# Mutating an antibody Fv against a DUF3567 protein

The starting design is an antibody Fv modelled against a DUF3567 domain-containing protein from Pseudomonadota. All structures and effects on binding described here come from computation, not from measurement.

Target: MNIVYNSQHYAIVAYPVQQGFELVDKAASRSLFVQGSVARDLRRAIDGIPDSERDEESIDALLDEYCAGAARPIVVH

Starting design: VH: QVQLVQSGAEVKKPGASVKVSCKAFGYTFTKYFIHWVRQAPGQGLEWVGWINPKSGDTRYAQKFQGRVTMTRDTSISTAYMELSRLRSDDTAVYYCARSRQYFRLYFDSWGQGTMVTVSS VL: DIQMTQSPSSVSASVGDRVTIACQASQYIDDYLNWYQQRPGKAPQLLIYKASTLQSGVPSRFSGSGSGTDFTLTINSLQPEDFATYYCQQEDVISLTFGGGTKLEIK

Numbering is sequential along each chain. In the heavy-chain CDR-H3 loop, Phe103 rests against target Phe21, Arg43 and Ile46, while Arg100 and Arg104 form salt bridges with target Asp51 and Asp47, respectively. Light-chain Asp30 and Asp31 pair with target Arg44, and light-chain Val93 and Ile94 cover a patch that includes target Ala14, Pro16 and Phe21. This design is the first reference, and any mutant that improves on the reference replaces it.

1. Heavy-chain F103K+R104K with light-chain Y32K is expected to reduce affinity greatly. The mutations remove the aromatic rings lying against target Phe21, Arg43 and Ile46, and alter two partners of target Asp47. The mutant cannot be placed reliably on the target, so its contacts are unknown and no single lysine can be blamed.

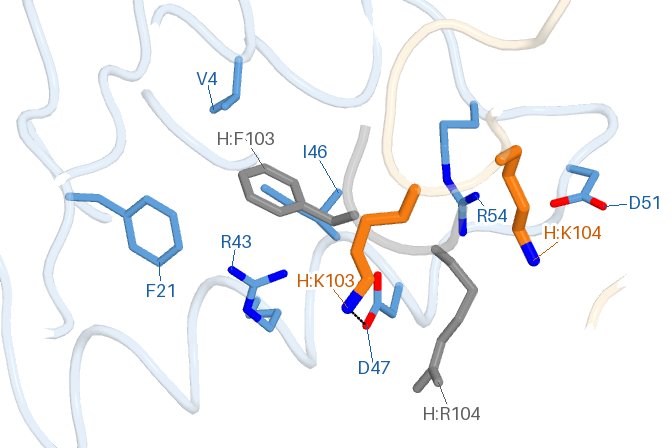
Heavy-chain F103K+R104K near target Phe21, Arg43, Ile46 and Asp47, with old side chains gray, new ones orange and target residues blue. Dashes in these pictures mark polar contacts in a single prediction; the discussion ignores those that don't recur across predictions.

2. Heavy-chain W50D+Y102E+F103Y is predicted to be strongly deleterious. In the reference, Trp50 only grazes target Ile3, but Tyr102 lies against target Val4 and Tyr5, and Phe103 occupies a largely hydrophobic site. No dependable binding geometry emerges, plausibly because acids and an added hydroxyl are costly to bury there.

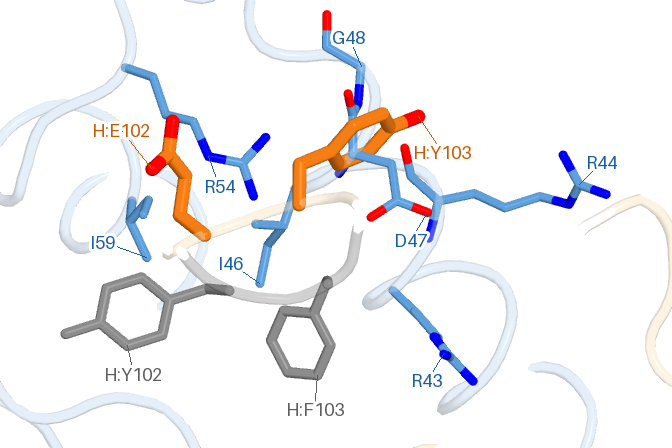
Heavy-chain Y102E+F103Y, laid onto the reference pose, near target Arg43, Ile46, Arg54 and Ile59.

3. Heavy-chain K31G with light-chain V93W is predicted to bind more tightly and becomes the reference. Heavy-chain position 31 has no steady contact before or after. The tryptophan keeps valine's contacts with target Phe21 and Arg43 and also reaches Val4 and Ile46. Greater hydrophobic coverage is a likely explanation, although the pose shifts and neither mutation is tested alone.

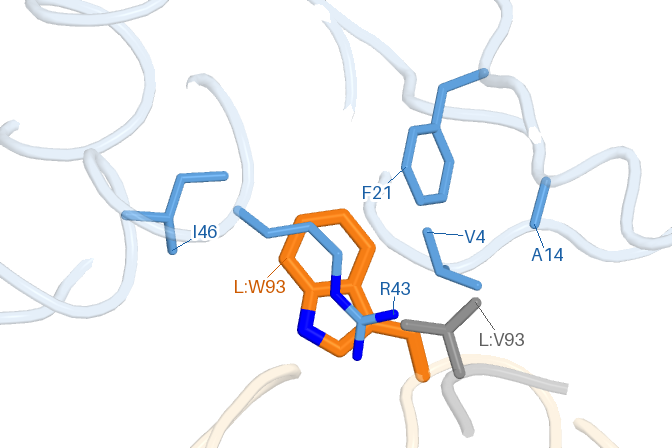
Light-chain V93W among target Val4, Phe21, Arg43 and Ile46.

4. With heavy-chain R59L+Q101K+R104Q, the modelled interaction gets stronger, and all three mutations carry forward. Leu59 settles against target Asp47's distant neighbour on the interface, Asn2, which the arginine only brushes in the reference. Lys101 makes a backbone hydrogen bond to target Arg54, and Gln104 trades the salt bridge to target Asp47 for simple packing. The pose shifts again, bringing heavy-chain Tyr32 onto target Asp51, so the benefit may lie in the overall fit.

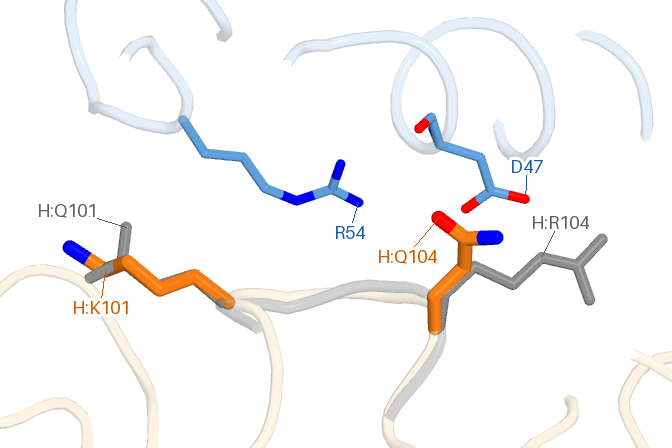
Heavy-chain Q101K+R104Q beside target Asp47 and Arg54, with the old binder laid onto the new pose.

5. Light-chain D92W is predicted to diminish binding sharply. Asp92 forms salt bridges with target Arg40 and Arg43. Tryptophan lies against both arginines and Phe21, and its backbone hydrogen-bonds to Arg43, but it has no charge. Added surface apparently cannot replace an acid beside this basic stretch of helix.

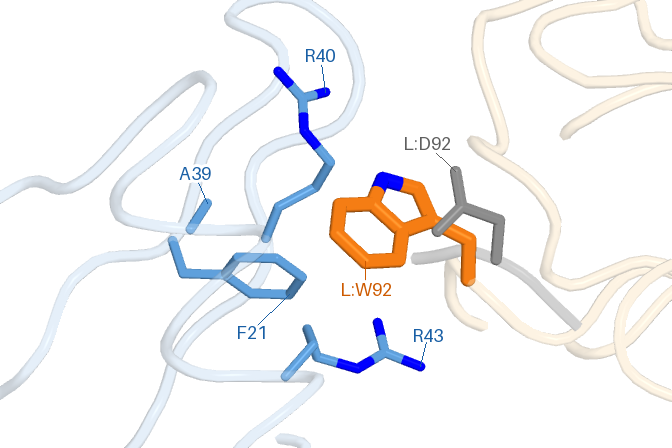
Light-chain D92W beside target Phe21, Arg40 and Arg43.

6. Heavy-chain R100Y+F103Y is predicted to bind much more weakly. Tyr100 still touches target Asp51, but loses arginine's salt bridge to it and the hydrogen bonds to the target backbone at Asp47 and Ile49. Tyr103 stays near target Arg43 and Ile46 but gives up Phe21 and its backbone hydrogen bond to Arg54. Both mutations could contribute.

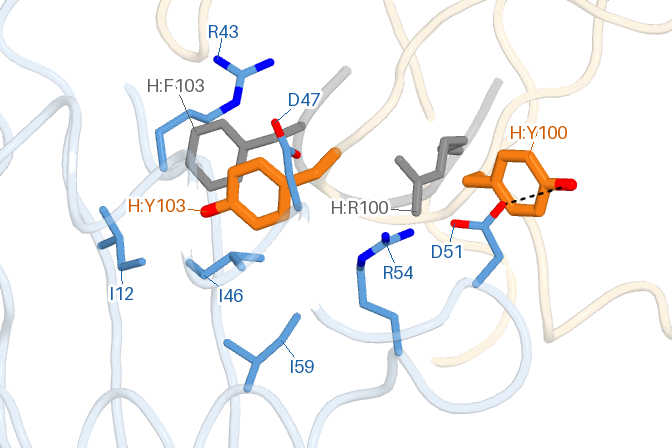
Heavy-chain R100Y+F103Y near target Arg43, Ile46, Asp51 and Arg54.

7. Heavy-chain R100Y alone is expected to reduce affinity. The ring rests on target Asp51 and Ser52 without reproducing arginine's salt bridge or hydrogen bonds, which suggests that this loop prefers a positively charged donor. The loss is smaller than in mutant 6, implying that F103Y does additional harm there.

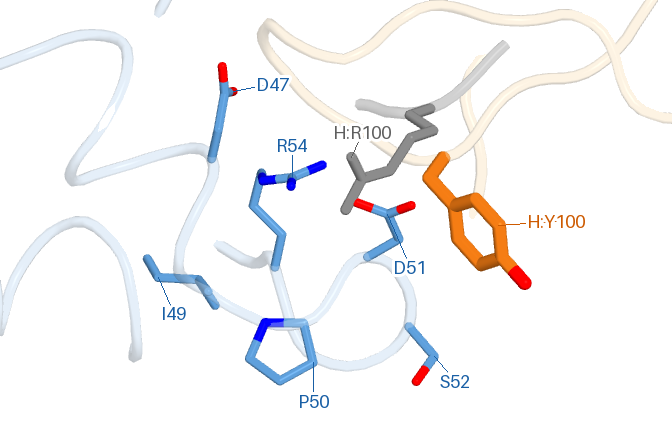
Heavy-chain R100Y beside target Asp47, Ile49, Asp51 and Ser52.

8. Light-chain I94S is predicted to boost binding and joins the reference. Both side chains touch target Val4, so the local contact does not explain the gain. Elsewhere, heavy-chain Tyr102 now leans on target Arg54 and heavy-chain Gln104 hydrogen-bonds to it. A smaller, more polar residue may let the Fv seat better.

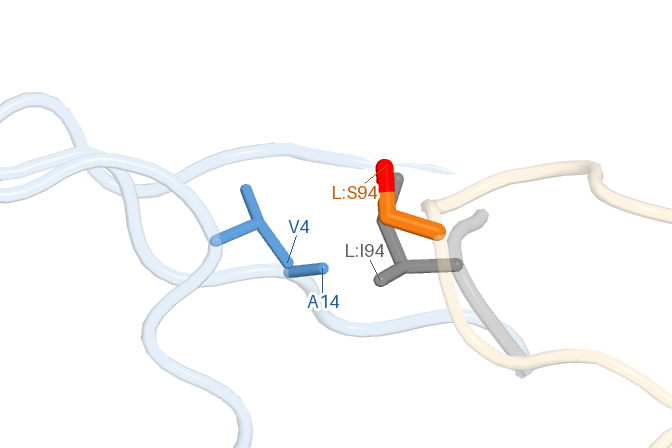
Light-chain I94S near target Val4 and Ala14.

9. With heavy-chain K101P and light-chain S94I, the modelled interaction gets far weaker. Proline loses the backbone hydrogen bond to target Arg54, while isoleucine still meets target Val4. Heavy-chain Tyr32 and Tyr102 also let go of target Asp51 and Arg54, respectively. Undoing mutant 8 probably accounts for some of the loss, and proline's share is uncertain.

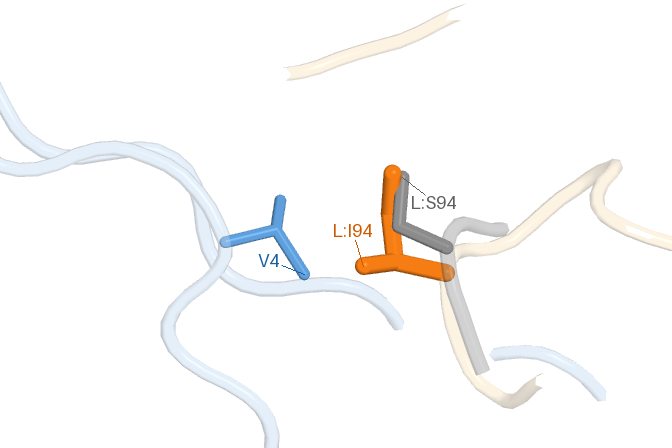
Light-chain S94I beside target Val4.

10. Heavy-chain R100N with light-chain Q27E+W93S is predicted to be highly deleterious. In the current reference, light-chain Trp93 spreads across target Pro16, Gln19, Gly20, Phe21, Ala39 and Arg40, and light-chain Gln27 hydrogen-bonds to the Pro16 backbone. The mutant has no trustworthy pose, perhaps because it loses both the broad ring and the charge facing target Asp51.

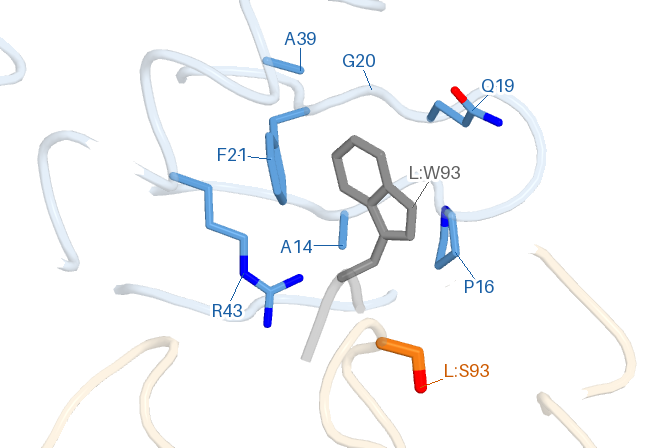
Light-chain W93S near target Pro16, Gln19, Phe21 and Ala39.

11. Heavy-chain R100K with light-chain W93S is expected to reduce affinity substantially. Lysine preserves the salt bridge to target Asp51 but not the hydrogen bonds to the target backbone. Of tryptophan's contacts, serine keeps only target Pro16. Retaining the positive charge is therefore not enough in this combination, though the two losses cannot be separated.

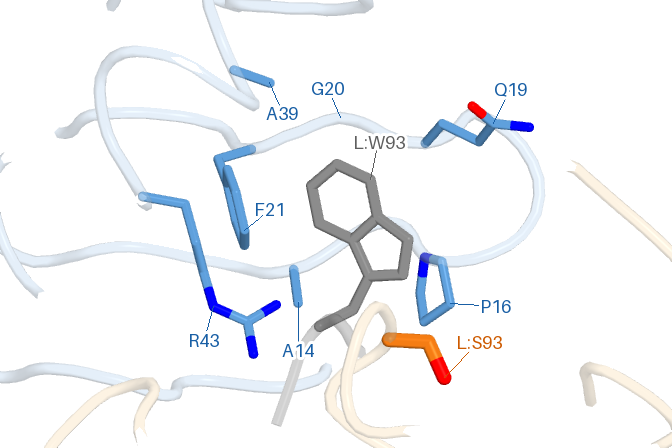
Light-chain W93S with target Pro16, Gly20, Phe21 and Arg43.

12. Light-chain S94L is predicted to bind far more weakly. Leucine touches target Val4 as serine does, yet the heavy-chain contacts with target Arg54 gained in mutant 8 disappear. Since leucine and isoleucine both trail serine, hydrophobic bulk here seems to disturb the fit elsewhere.

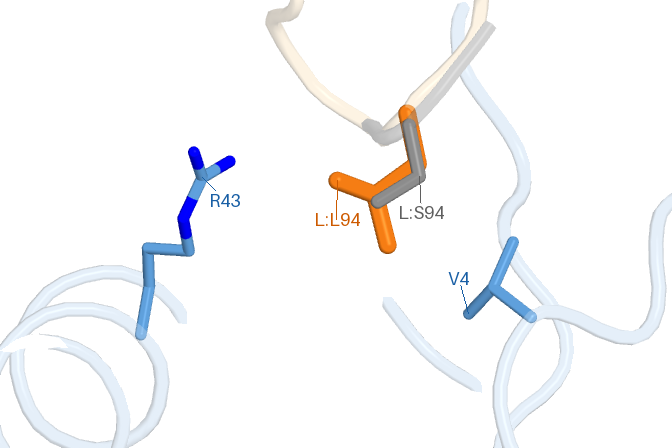
Light-chain S94L near target Val4 and Arg43.

13. Heavy-chain K101P with light-chain W93V is predicted to diminish binding. This time proline retains the backbone hydrogen bond to target Arg54. Valine reaches only target Pro16, and neighbouring light-chain Asp92 loses its salt bridge to target Arg40. The contacts point toward the missing tryptophan, although proline may also contribute.

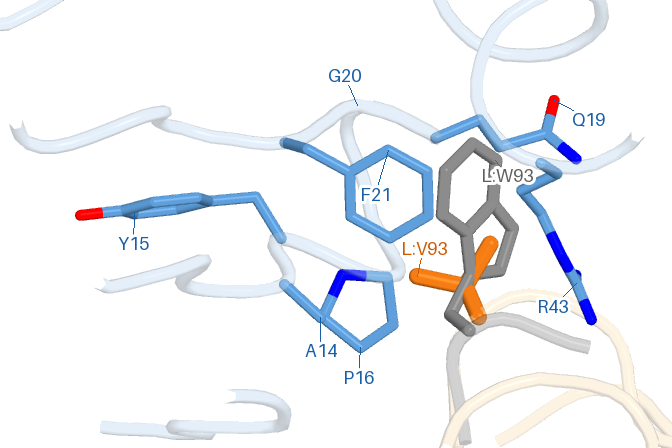
Light-chain W93V near target Pro16, Gln19, Gly20 and Phe21.

14. Heavy-chain L59R+K101R+Q104R makes the modelled interaction much weaker. The local contacts do not explain this: Arg59 and Arg101 add hydrogen bonds to target Asn2 and Arg54, and Arg104 regains the salt bridge to target Asp47. However, heavy-chain Tyr32 leaves target Asp51 and heavy-chain Tyr102 leaves target Arg54, so accommodating the arginines may cost more than it returns.

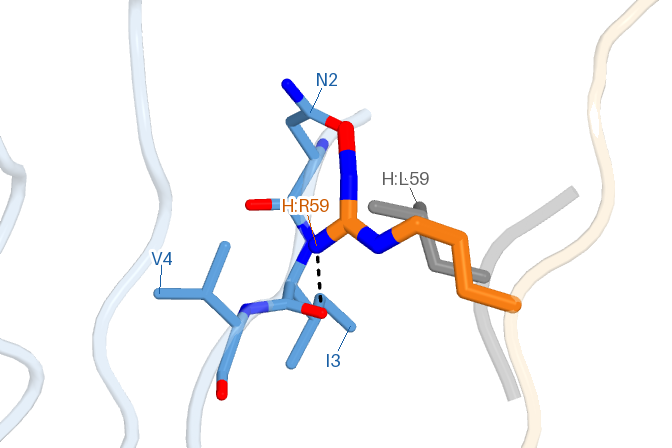
Heavy-chain L59R beside target Asn2, Ile3 and Val4.

15. Heavy-chain D57Q+K101Q is predicted to be deleterious. Asp57 merely skims target Asn6, whereas Gln57 hydrogen-bonds to the backbone of target Ile3. Gln101, however, loses the backbone hydrogen bond to target Arg54. That loss may outweigh the gain, but neither mutation is isolated.

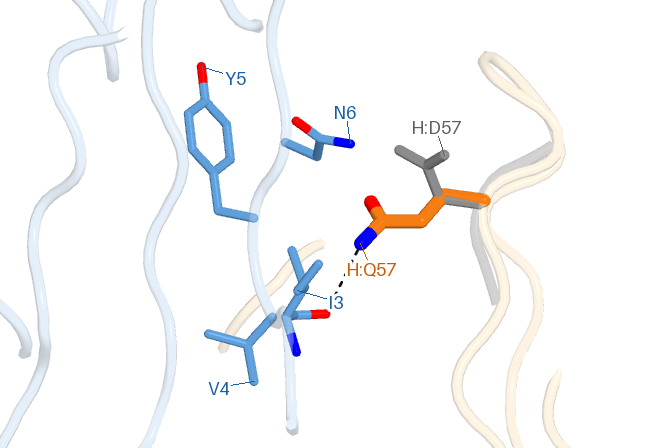
Heavy-chain D57Q alongside target Ile3, Val4, Tyr5 and Asn6.

The best design is mutant 8, which carries heavy-chain K31G+R59L+Q101K+R104Q and light-chain V93W+I94S. It is predicted to bind far more tightly than the starting design, and its interface is modelled with confidence.

Final design: VH: QVQLVQSGAEVKKPGASVKVSCKAFGYTFTGYFIHWVRQAPGQGLEWVGWINPKSGDTLYAQKFQGRVTMTRDTSISTAYMELSRLRSDDTAVYYCARSRKYFQLYFDSWGQGTMVTVSS VL: DIQMTQSPSSVSASVGDRVTIACQASQYIDDYLNWYQQRPGKAPQLLIYKASTLQSGVPSRFSGSGSGTDFTLTINSLQPEDFATYYCQQEDWSSLTFGGGTKLEIK

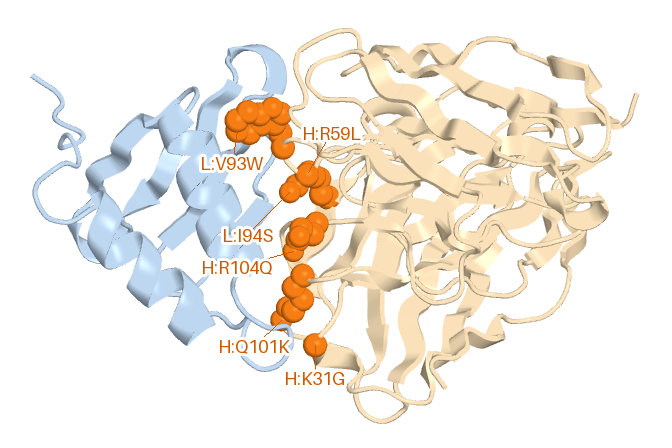
The final complex, with the target pale blue, the binder pale orange and side chains that differ from the start as orange spheres.

Against this target, the predictions favor charges matched to each patch. Heavy-chain position 100 suits arginine, which engages both target Asp51 and the nearby backbone. Light-chain position 92 suits an acid, which joins light-chain Asp30 and Glu91 in facing target Arg40, Arg43 and Arg44. Replacing either Arg100 or Asp92 with an aromatic residue is disfavored.

Around target Phe21, the predictions favor rings: phenylalanine at heavy-chain 103 and tryptophan at light-chain 93. Every combination that makes the former more polar or shrinks the latter fares worse. Light-chain 94 does better with a small serine than with leucine or isoleucine. Heavy-chain Leu59, Lys101 and Gln104 are supported as a group, and arginines at all three are best avoided, since their new bonds appear to come at the expense of contacts with target Asp51 and Arg54.